Side-chain replacements in a nanobody against a cupin barrel protein

The target was a Cupin 2 conserved barrel domain protein with this sequence: MDDVQVSAWKALPVVEPAPGMARRLMSGKQAMLAWFEFEPGARVPWHRHENEQFTYVLQGRLRLRIGEEPSREVVLAAGDVVCIPANVPHEAEALEATVSLDVFSPPRQDWLS

The starting binder was a nanobody (VHH) with this sequence: DVQLVESGGGLVQAGGSLRLSCAASGFTLSDYTTYWGRQAPGKGREWVSGIFWLLGHAAYASSVKGRFTISRDNAKNTLYLQMNNLKPEDTALYYCARPSTGPRESPYWGQGTQVTVSS

Here is the predicted structure of the unmutated complex.
């Protein structure tokens, strides 16, 4: 049964998954939204996951390295968006204080338990 | 024009307090992430504390948590940093900043206000 969820980002629990980062999320059955706030210099280490990921930078600047042999480096400024396919490894660094919205499909189950 | 003007710095003894102000013009503070950074002589810039857009979440560097408090007054378009229990290692030029909000925009920085903490 599909349940309607209504909330606001301010009402959702905040988690600090690593130094300099704050994350809030809302998950449906097929997709997840995550609101991220990064201090300048905050890093997401090299990793991969089964989830397709979209990252949309709302303010600031986020540097990403994506893929192996060759890897690509992209810098997302405010208004920029990327789609990282499932199982493609990546890492990130906030070059400024950054606010981003991420979408994952399927939901990151490791964040729900 | 976007401007950020800091004030409230000065010389203070260790254990003392100061309140810094950052008057913003050319933009509305609550529409942006805004923050305080500092730079000691011969060192790189260091994040101190910020208020993130849109949710108003305040975050602090570990070195200042519990001693510093960031706030803002939207009516005066001014960002504040209350600094308590100051230590000599807090000596630095303190500046406020706003991150870029577009691909061709650079971050904006104030000129800074000097804080000197004597032992």
């Amino acid at each position: 049964m599909d349940d309607v969820q209504v909330s606001a980002w301010k009402a959702l629990p905040v988690v600090e998954p690593a130094p300099g980062m704050a994350r809030r999320l809302m998950s449906g059955k097929q997709a997840m939204l995550a609101w991220f706030e990064f201090e300048p210099g905050a890093r997401v280490p090299w990793h991969r996951h089964e989830n397709e990921q979209f990252t949309y930078v709302l303010q600031g600047r986020l540097r990403l390295r994506i893929g192996e042999e060759p890897s690509r480096e992209v810098v997302l400024a405010a208004g920029d968006v990327v789609c990282i396919p499932a199982n493609v490894p990546h890492e990130a660094e906030a070059l400024e204080a950054t606010v981003s919205l991420d979408v994952f499909s399927p939901p990151r189950q490791d964040w729900l338990s | 024009d976007v401007q950020l003007v800091e004030s409230g710095g000065g010389l203070v003894q260790a254990g003392g307090s100061l309140r810094l102000s950052c008057a913003a013009s050319g933009f509305t503070l609550s529409d942006y992430t805004t923050y305080w950074g500092r730079q000691a002589p011969g060192k790189g810039r260091e994040w101190v504390s910020g208020i993130f857009w849109l949710l108003g979440h305040a975050a602090y560097a570990s070195s200042v948590k519990g001693r510093f408090t960031i706030s803002r007054d939207n009516a005066k378009n001014t960002l504040y940093l209350q600094m308590n229990n100051l230590k000599p290692e807090d000596t630095a030029l303190y500046y406020c900043a706003r991150p870029s909000t577009g691909p061709r925009e650079s971050p904006y920085w104030g000129q800074g206000t000097q804080v000197t903490v004597s032992s």

The site spanned several target strands, neighbouring loops and a helical segment. With each chain numbered sequentially, the binder's CDR2 loop lay against target Trp9, Lys10, Arg24, Trp35, Glu37 to Glu39, Leu58 and Gln59. CDR1 met target Gln59 and Ala97, CDR3 met Gln59 to Arg61 and Glu96, and the binder's framework Trp47 rested on target Glu39 and Pro40.

All structures and effects came from comparing computed models, and none was measured. Each variant was built on and judged against the template, the best design up to that point.

Leu55Asp, in CDR2, was predicted to bind far worse. The leucine had nestled among target Trp9, Lys10, Arg24 and Trp35, whereas the aspartate variant could not be placed reliably. Tryptophan rings and the carbon stems of basic side chains offer a greasy surface, which probably suited leucine better than a short, charged group.

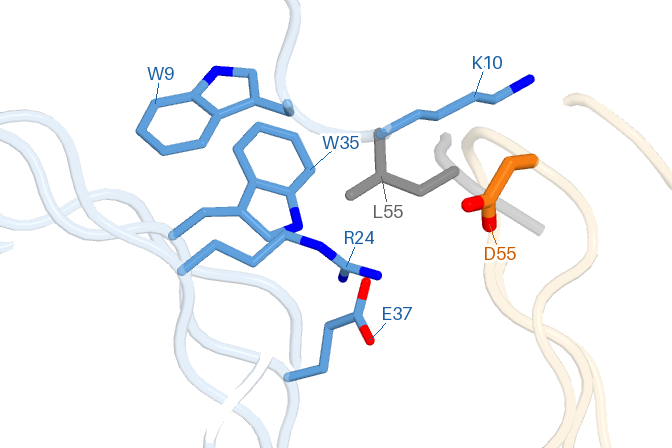
Leu55Asp laid onto the template's pose near target Trp9, Lys10, Arg24 and Trp35, with the old side chain gray, the new one orange and target residues blue. Dashes in these pictures mark polar contacts in a single prediction; the description keeps to bonds found in a majority of the models.

Gly102Asp, in CDR3, left predicted affinity about the same. The glycine had only grazed target Arg61, Ala77 and Ala78, and the aspartate found no lasting partner, so there was apparently little to lose. The template stayed as it was.

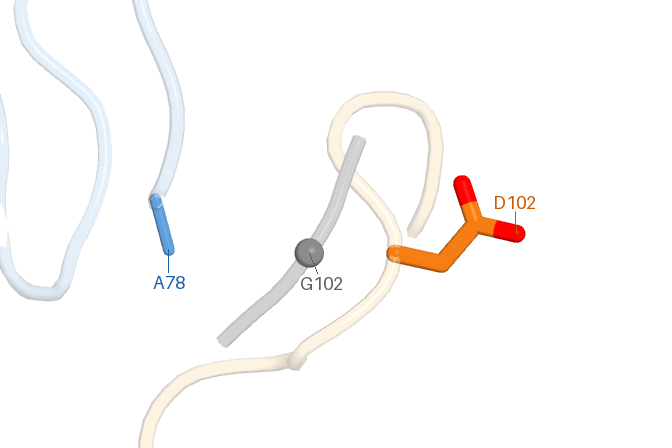
Gly102Asp beside target Ala78.

With His57Thr, in CDR2, predicted affinity increased. Both residues formed a hydrogen bond to target Glu37, so the contacts did not explain the gain, although the smaller threonine may have fitted more easily. This variant became the template.

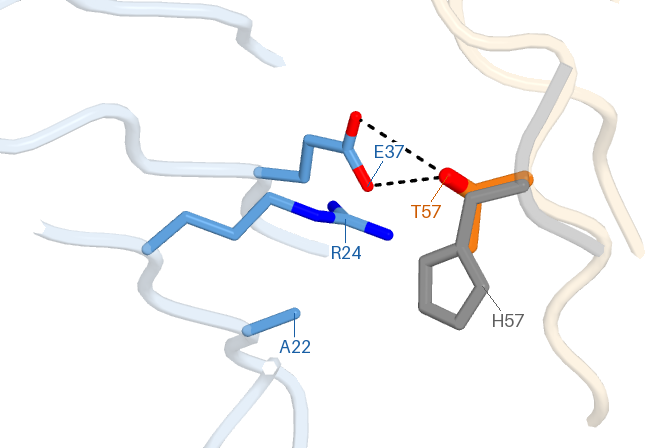
His57Thr with target Ala22, Arg24 and Glu37.

The CDR3 pair Thr101Ser and Pro103Arg was predicted to stabilize the complex. The threonine had brushed target Ala77, while the proline had lain against Val75 and Ala77 and made a backbone hydrogen bond to Arg61. Neither new residue held a steady contact, and binder Phe52 lost its packing against target Ala97 and Val99. These losses did not account for the gain, and neither replacement could be credited alone. Both were carried forward.

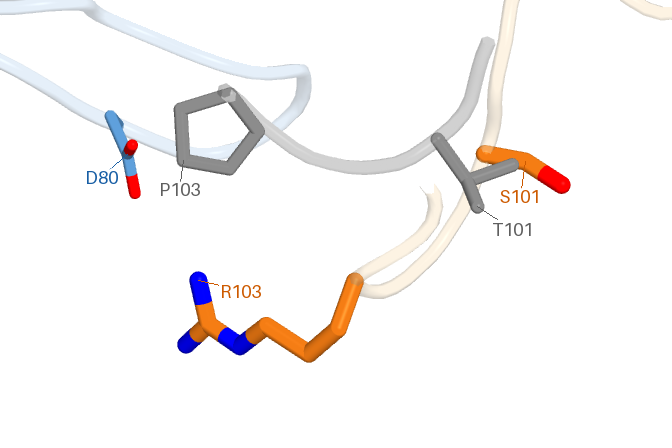
Thr101Ser and Pro103Arg near target Asp80, with the old binder laid onto the new pose.

Trp53Asn, in CDR2, decreased predicted affinity. The broad indole ring had covered target Leu58 and Gln59, but asparagine only skimmed Gln59 and Val99. The small amide probably could not supply the same packing surface, and the template kept its tryptophan.

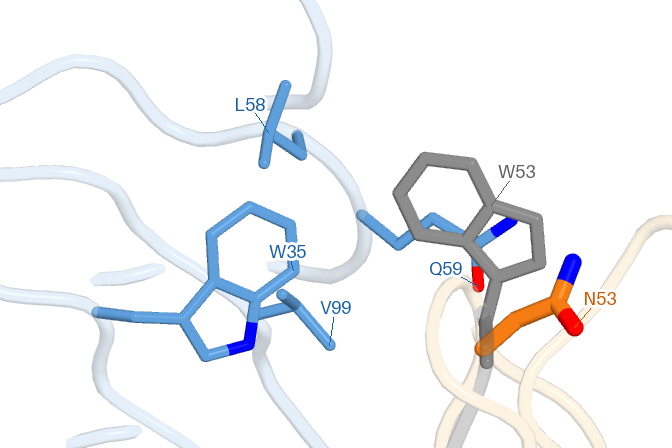
Trp53Asn among target Trp35, Leu58, Gln59 and Val99.

Pro99Arg, in CDR3, was predicted to destabilize the complex severely. Proline had made only light contact with target Gln59, Gly60, Glu96 and Ala97, yet the arginine variant yielded no trustworthy arrangement of the two proteins. Proline may have shaped the loop, or the space may have been too tight for arginine despite the nearby acid.

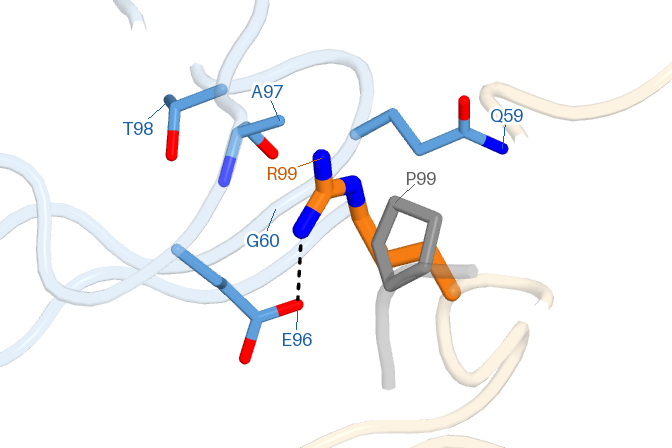
Pro99Arg with target Gln59, Gly60, Glu96 and Ala97.

A variant combining Leu55Asn in CDR2 with Arg104Asp in CDR3 was predicted to bind worse. Asparagine stayed against target Trp9, Lys10 and Arg24 and added hydrogen bonds to Glu37 and the Lys10 backbone, but it lost Trp35. Binder position 104 gave up a faint contact with target Arg61, and binder Tyr35 parted from target Pro40. New hydrogen bonds elsewhere, to target Arg24, Arg61 and Val75, did not compensate. Lost nonpolar packing at position 55 would fit Leu55Asp too, although this pair did not isolate the cause.

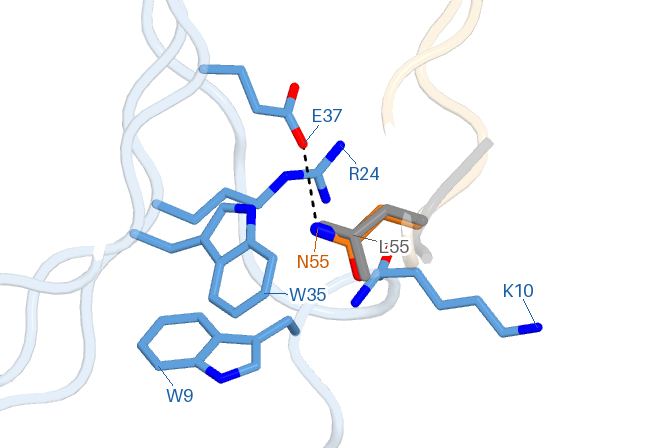
Leu55Asn among target Trp9, Lys10, Arg24, Trp35 and Glu37.

Predicted affinity decreased when Tyr35Phe in CDR1 accompanied Phe52Trp in CDR2. Binder position 35 kept target Ala97 but lost Pro40, while the larger ring at 52 added Ala97 and Val99 to its contacts with Glu37 to Glu39. Meanwhile, binder Trp47 and Thr57 lost their hydrogen bonds to target Glu39 and Glu37, respectively. The pair may have gained packing at the cost of neighbouring polar contacts.

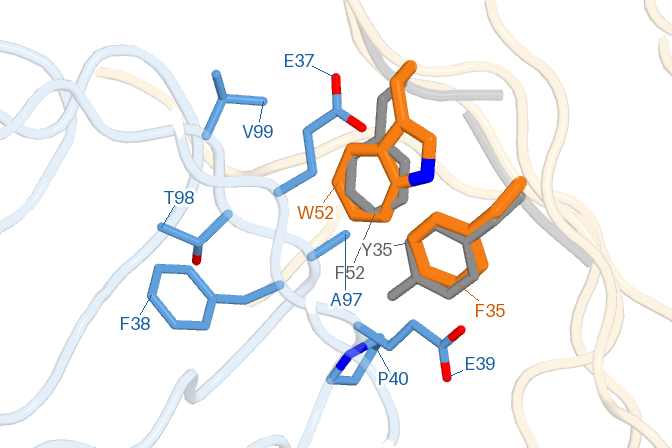
Tyr35Phe and Phe52Trp with target Glu37 to Pro40 and Ala97 to Val99.

Ser106Glu, in CDR3, made no appreciable difference to predicted binding and was not kept. Serine and glutamate both sat at the fringe of target Arg61 and Glu96, and the added charge formed no salt bridge.

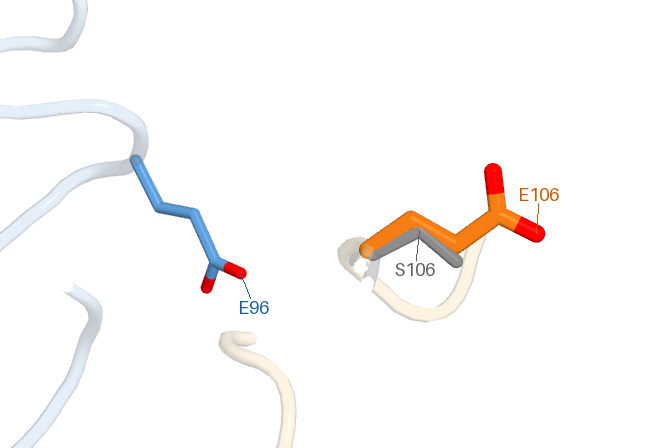
Ser106Glu beside target Glu96.

Ser100Arg, also in CDR3, caused a large decrease in predicted affinity. Serine had hydrogen-bonded to target Glu96 through both backbone and side chain, whereas arginine hardly reached it. Binder Trp47 also lost its bond to target Glu39, and binder Tyr35 its contact with Pro40, though binder Phe52 and Arg103 gained contacts. A small hydroxyl in the proper place apparently served Glu96 better than a long side chain of opposite charge.

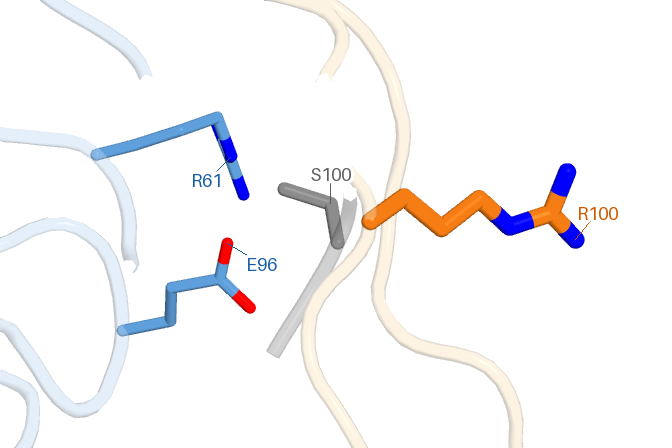
Ser100Arg with target Arg61 and Glu96.

Together, Asp31Glu in CDR1 and Pro107Arg in CDR3 were predicted to destabilize the complex greatly. Position 31 kept its backbone hydrogen bond to target Gln59, and position 107 still leaned on Glu96. Binder Arg103 gained a salt bridge to target Asp80, while binder Tyr35 lost Pro40. These modest shifts did not explain so large a drop, and neither replacement could be singled out.

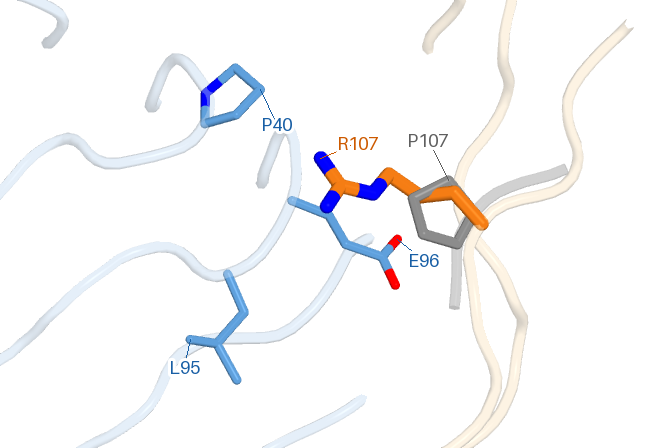
Pro107Arg with target Pro40, Leu95 and Glu96.

Thr57Arg, in CDR2, was predicted to bind better. Threonine's hydrogen bond to target Glu37 gave way to a salt bridge, and the longer side chain also lay against Ala22. Those gains evidently outweighed any repulsion from the nearby positive charge of target Arg24. Arg57 joined Ser101 and Arg103 in the template.

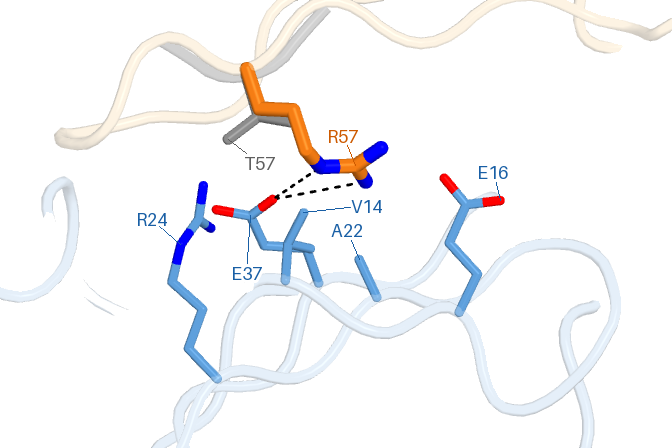
Thr57Arg among target Val14, Glu16, Ala22, Arg24 and Glu37.

Combining Ser100Gln and Glu105Tyr in CDR3 sharply decreased predicted affinity. The backbone hydrogen bonds from these positions to target Glu96 and Arg61 survived, but the serine's side-chain bond to Glu96 vanished. As with Ser100Arg, the missing hydroxyl was a plausible cause, though the tyrosine may have contributed.

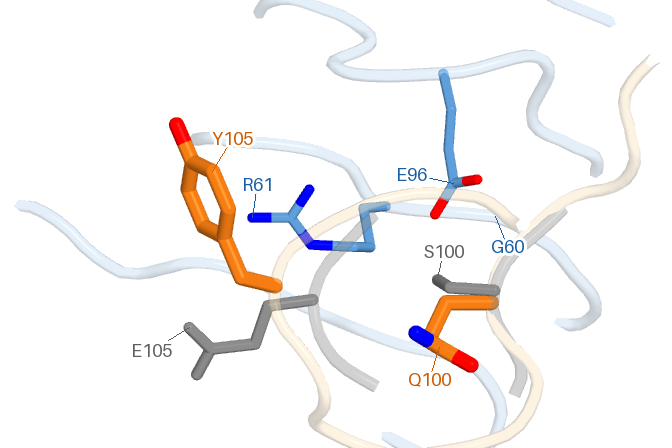
Ser100Gln and Glu105Tyr with target Gly60, Arg61 and Glu96.

Glu105Thr alone was predicted to bind about as well as the template and was not adopted. Either residue bonded to target Arg61 through the binder's backbone, which probably explained why the side chain could change without consequence.

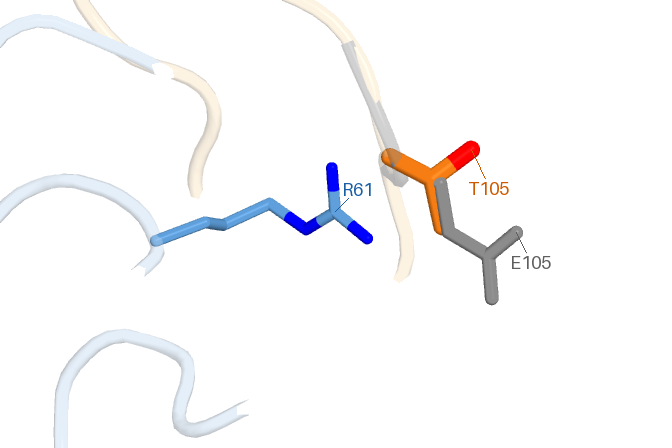
Glu105Thr beside target Arg61.

Leu54Phe in CDR2 with Ser106Phe in CDR3 left the predicted stability of the complex essentially unchanged. At position 54, phenylalanine rested on target Trp35 as leucine had. At 106, it lost a glancing contact with target Arg61 and remained marginal to Glu96. Both positions seemed to have room for a ring, but neither replacement was retained.

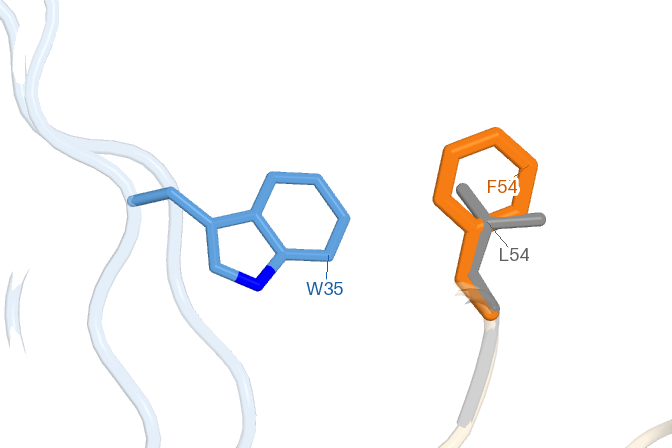
Leu54Phe beside target Trp35.

With Phe52Gln, in CDR2, the nanobody was predicted to bind much worse. The ring had spanned target Glu37, Phe38 and Glu39, while glutamine met only Glu37. Binder Trp47 lost its hydrogen bond to target Glu39 and binder Arg57 left Ala22, although binder Trp53 picked up Val99. The flat ring probably both covered this stretch and helped seat its neighbours.

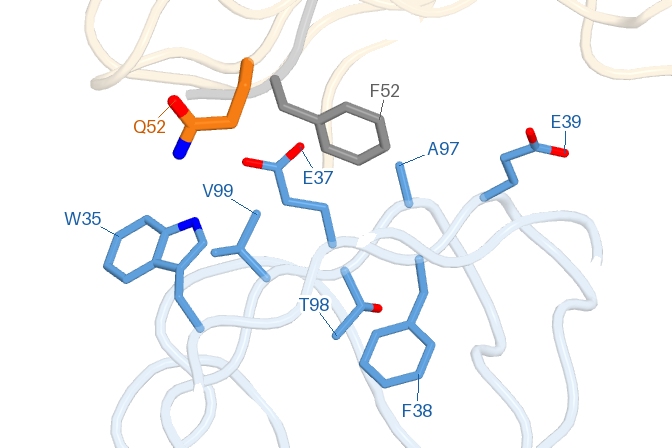
Phe52Gln with target Trp35, Glu37 to Glu39 and Ala97 to Val99.

Trp53Gln, in CDR2, was predicted to destabilize the complex strongly. In this template the tryptophan had lain across target Trp35, Leu58 and Gln59, and with glutamine no dependable binding pose emerged. Both amides tried here thus fell short, suggesting a need for a broad nonpolar surface.

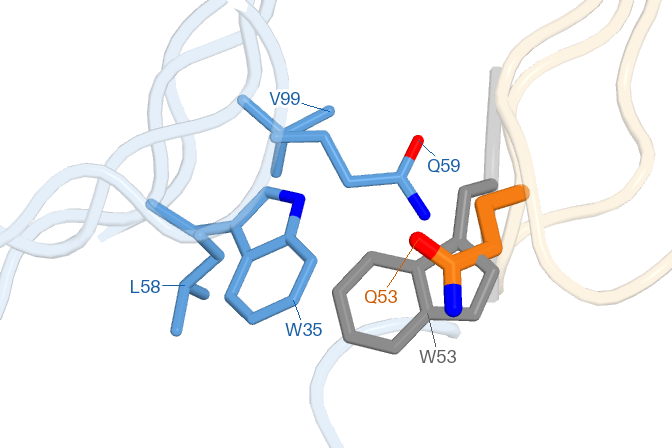
Trp53Gln laid onto the template's pose near target Trp35, Leu58, Gln59 and Val99.

The best design overall carried His57Arg, Thr101Ser and Pro103Arg, and was predicted to bind far better than the starting nanobody, with a confidently modelled interface. Its sequence was: DVQLVESGGGLVQAGGSLRLSCAASGFTLSDYTTYWGRQAPGKGREWVSGIFWLLGRAAYASSVKGRFTISRDNAKNTLYLQMNNLKPEDTALYYCARPSSGRRESPYWGQGTQVTVSS

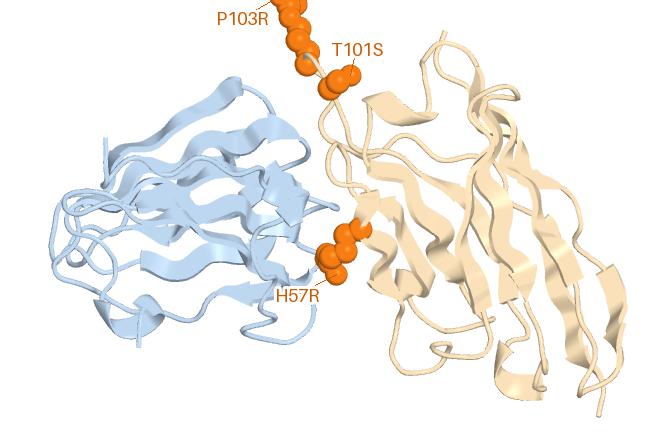
The whole final complex, with the target pale blue, the binder pale orange and the side chains that differ from the start as orange spheres.

The predictions favored a binder with a hydrophobic CDR2: Phe52 across target Glu37 to Glu39, Trp53 against Trp35, Leu58 and Gln59, and Leu55 among Trp9, Lys10, Arg24 and Trp35. Position 54 accepted leucine or phenylalanine. At 57, arginine paired with target Glu37 did best of the residues tried. In CDR3, the models preferred compact Pro99, the Ser100 hydroxyl on target Glu96, and Ser101 with Arg103 as a pair. Binder Asp31 and Thr33 at target Gln59, Tyr35 at Pro40 and Ala97, Trp47 at Glu39, the Glu105 backbone at Arg61 and Pro107 at Glu96 completed the interface.

The predictions argued against polar replacements at binder positions 52, 53 and 55, long side chains at 99 and 100, and the pairs Tyr35Phe with Phe52Trp and Asp31Glu with Pro107Arg. Single replacements at 102, 105 and 106 were tolerated without gain. Added charges and hydrogen bonds did not raise predicted affinity when they came at the expense of CDR2 packing or the serine's bond to target Glu96.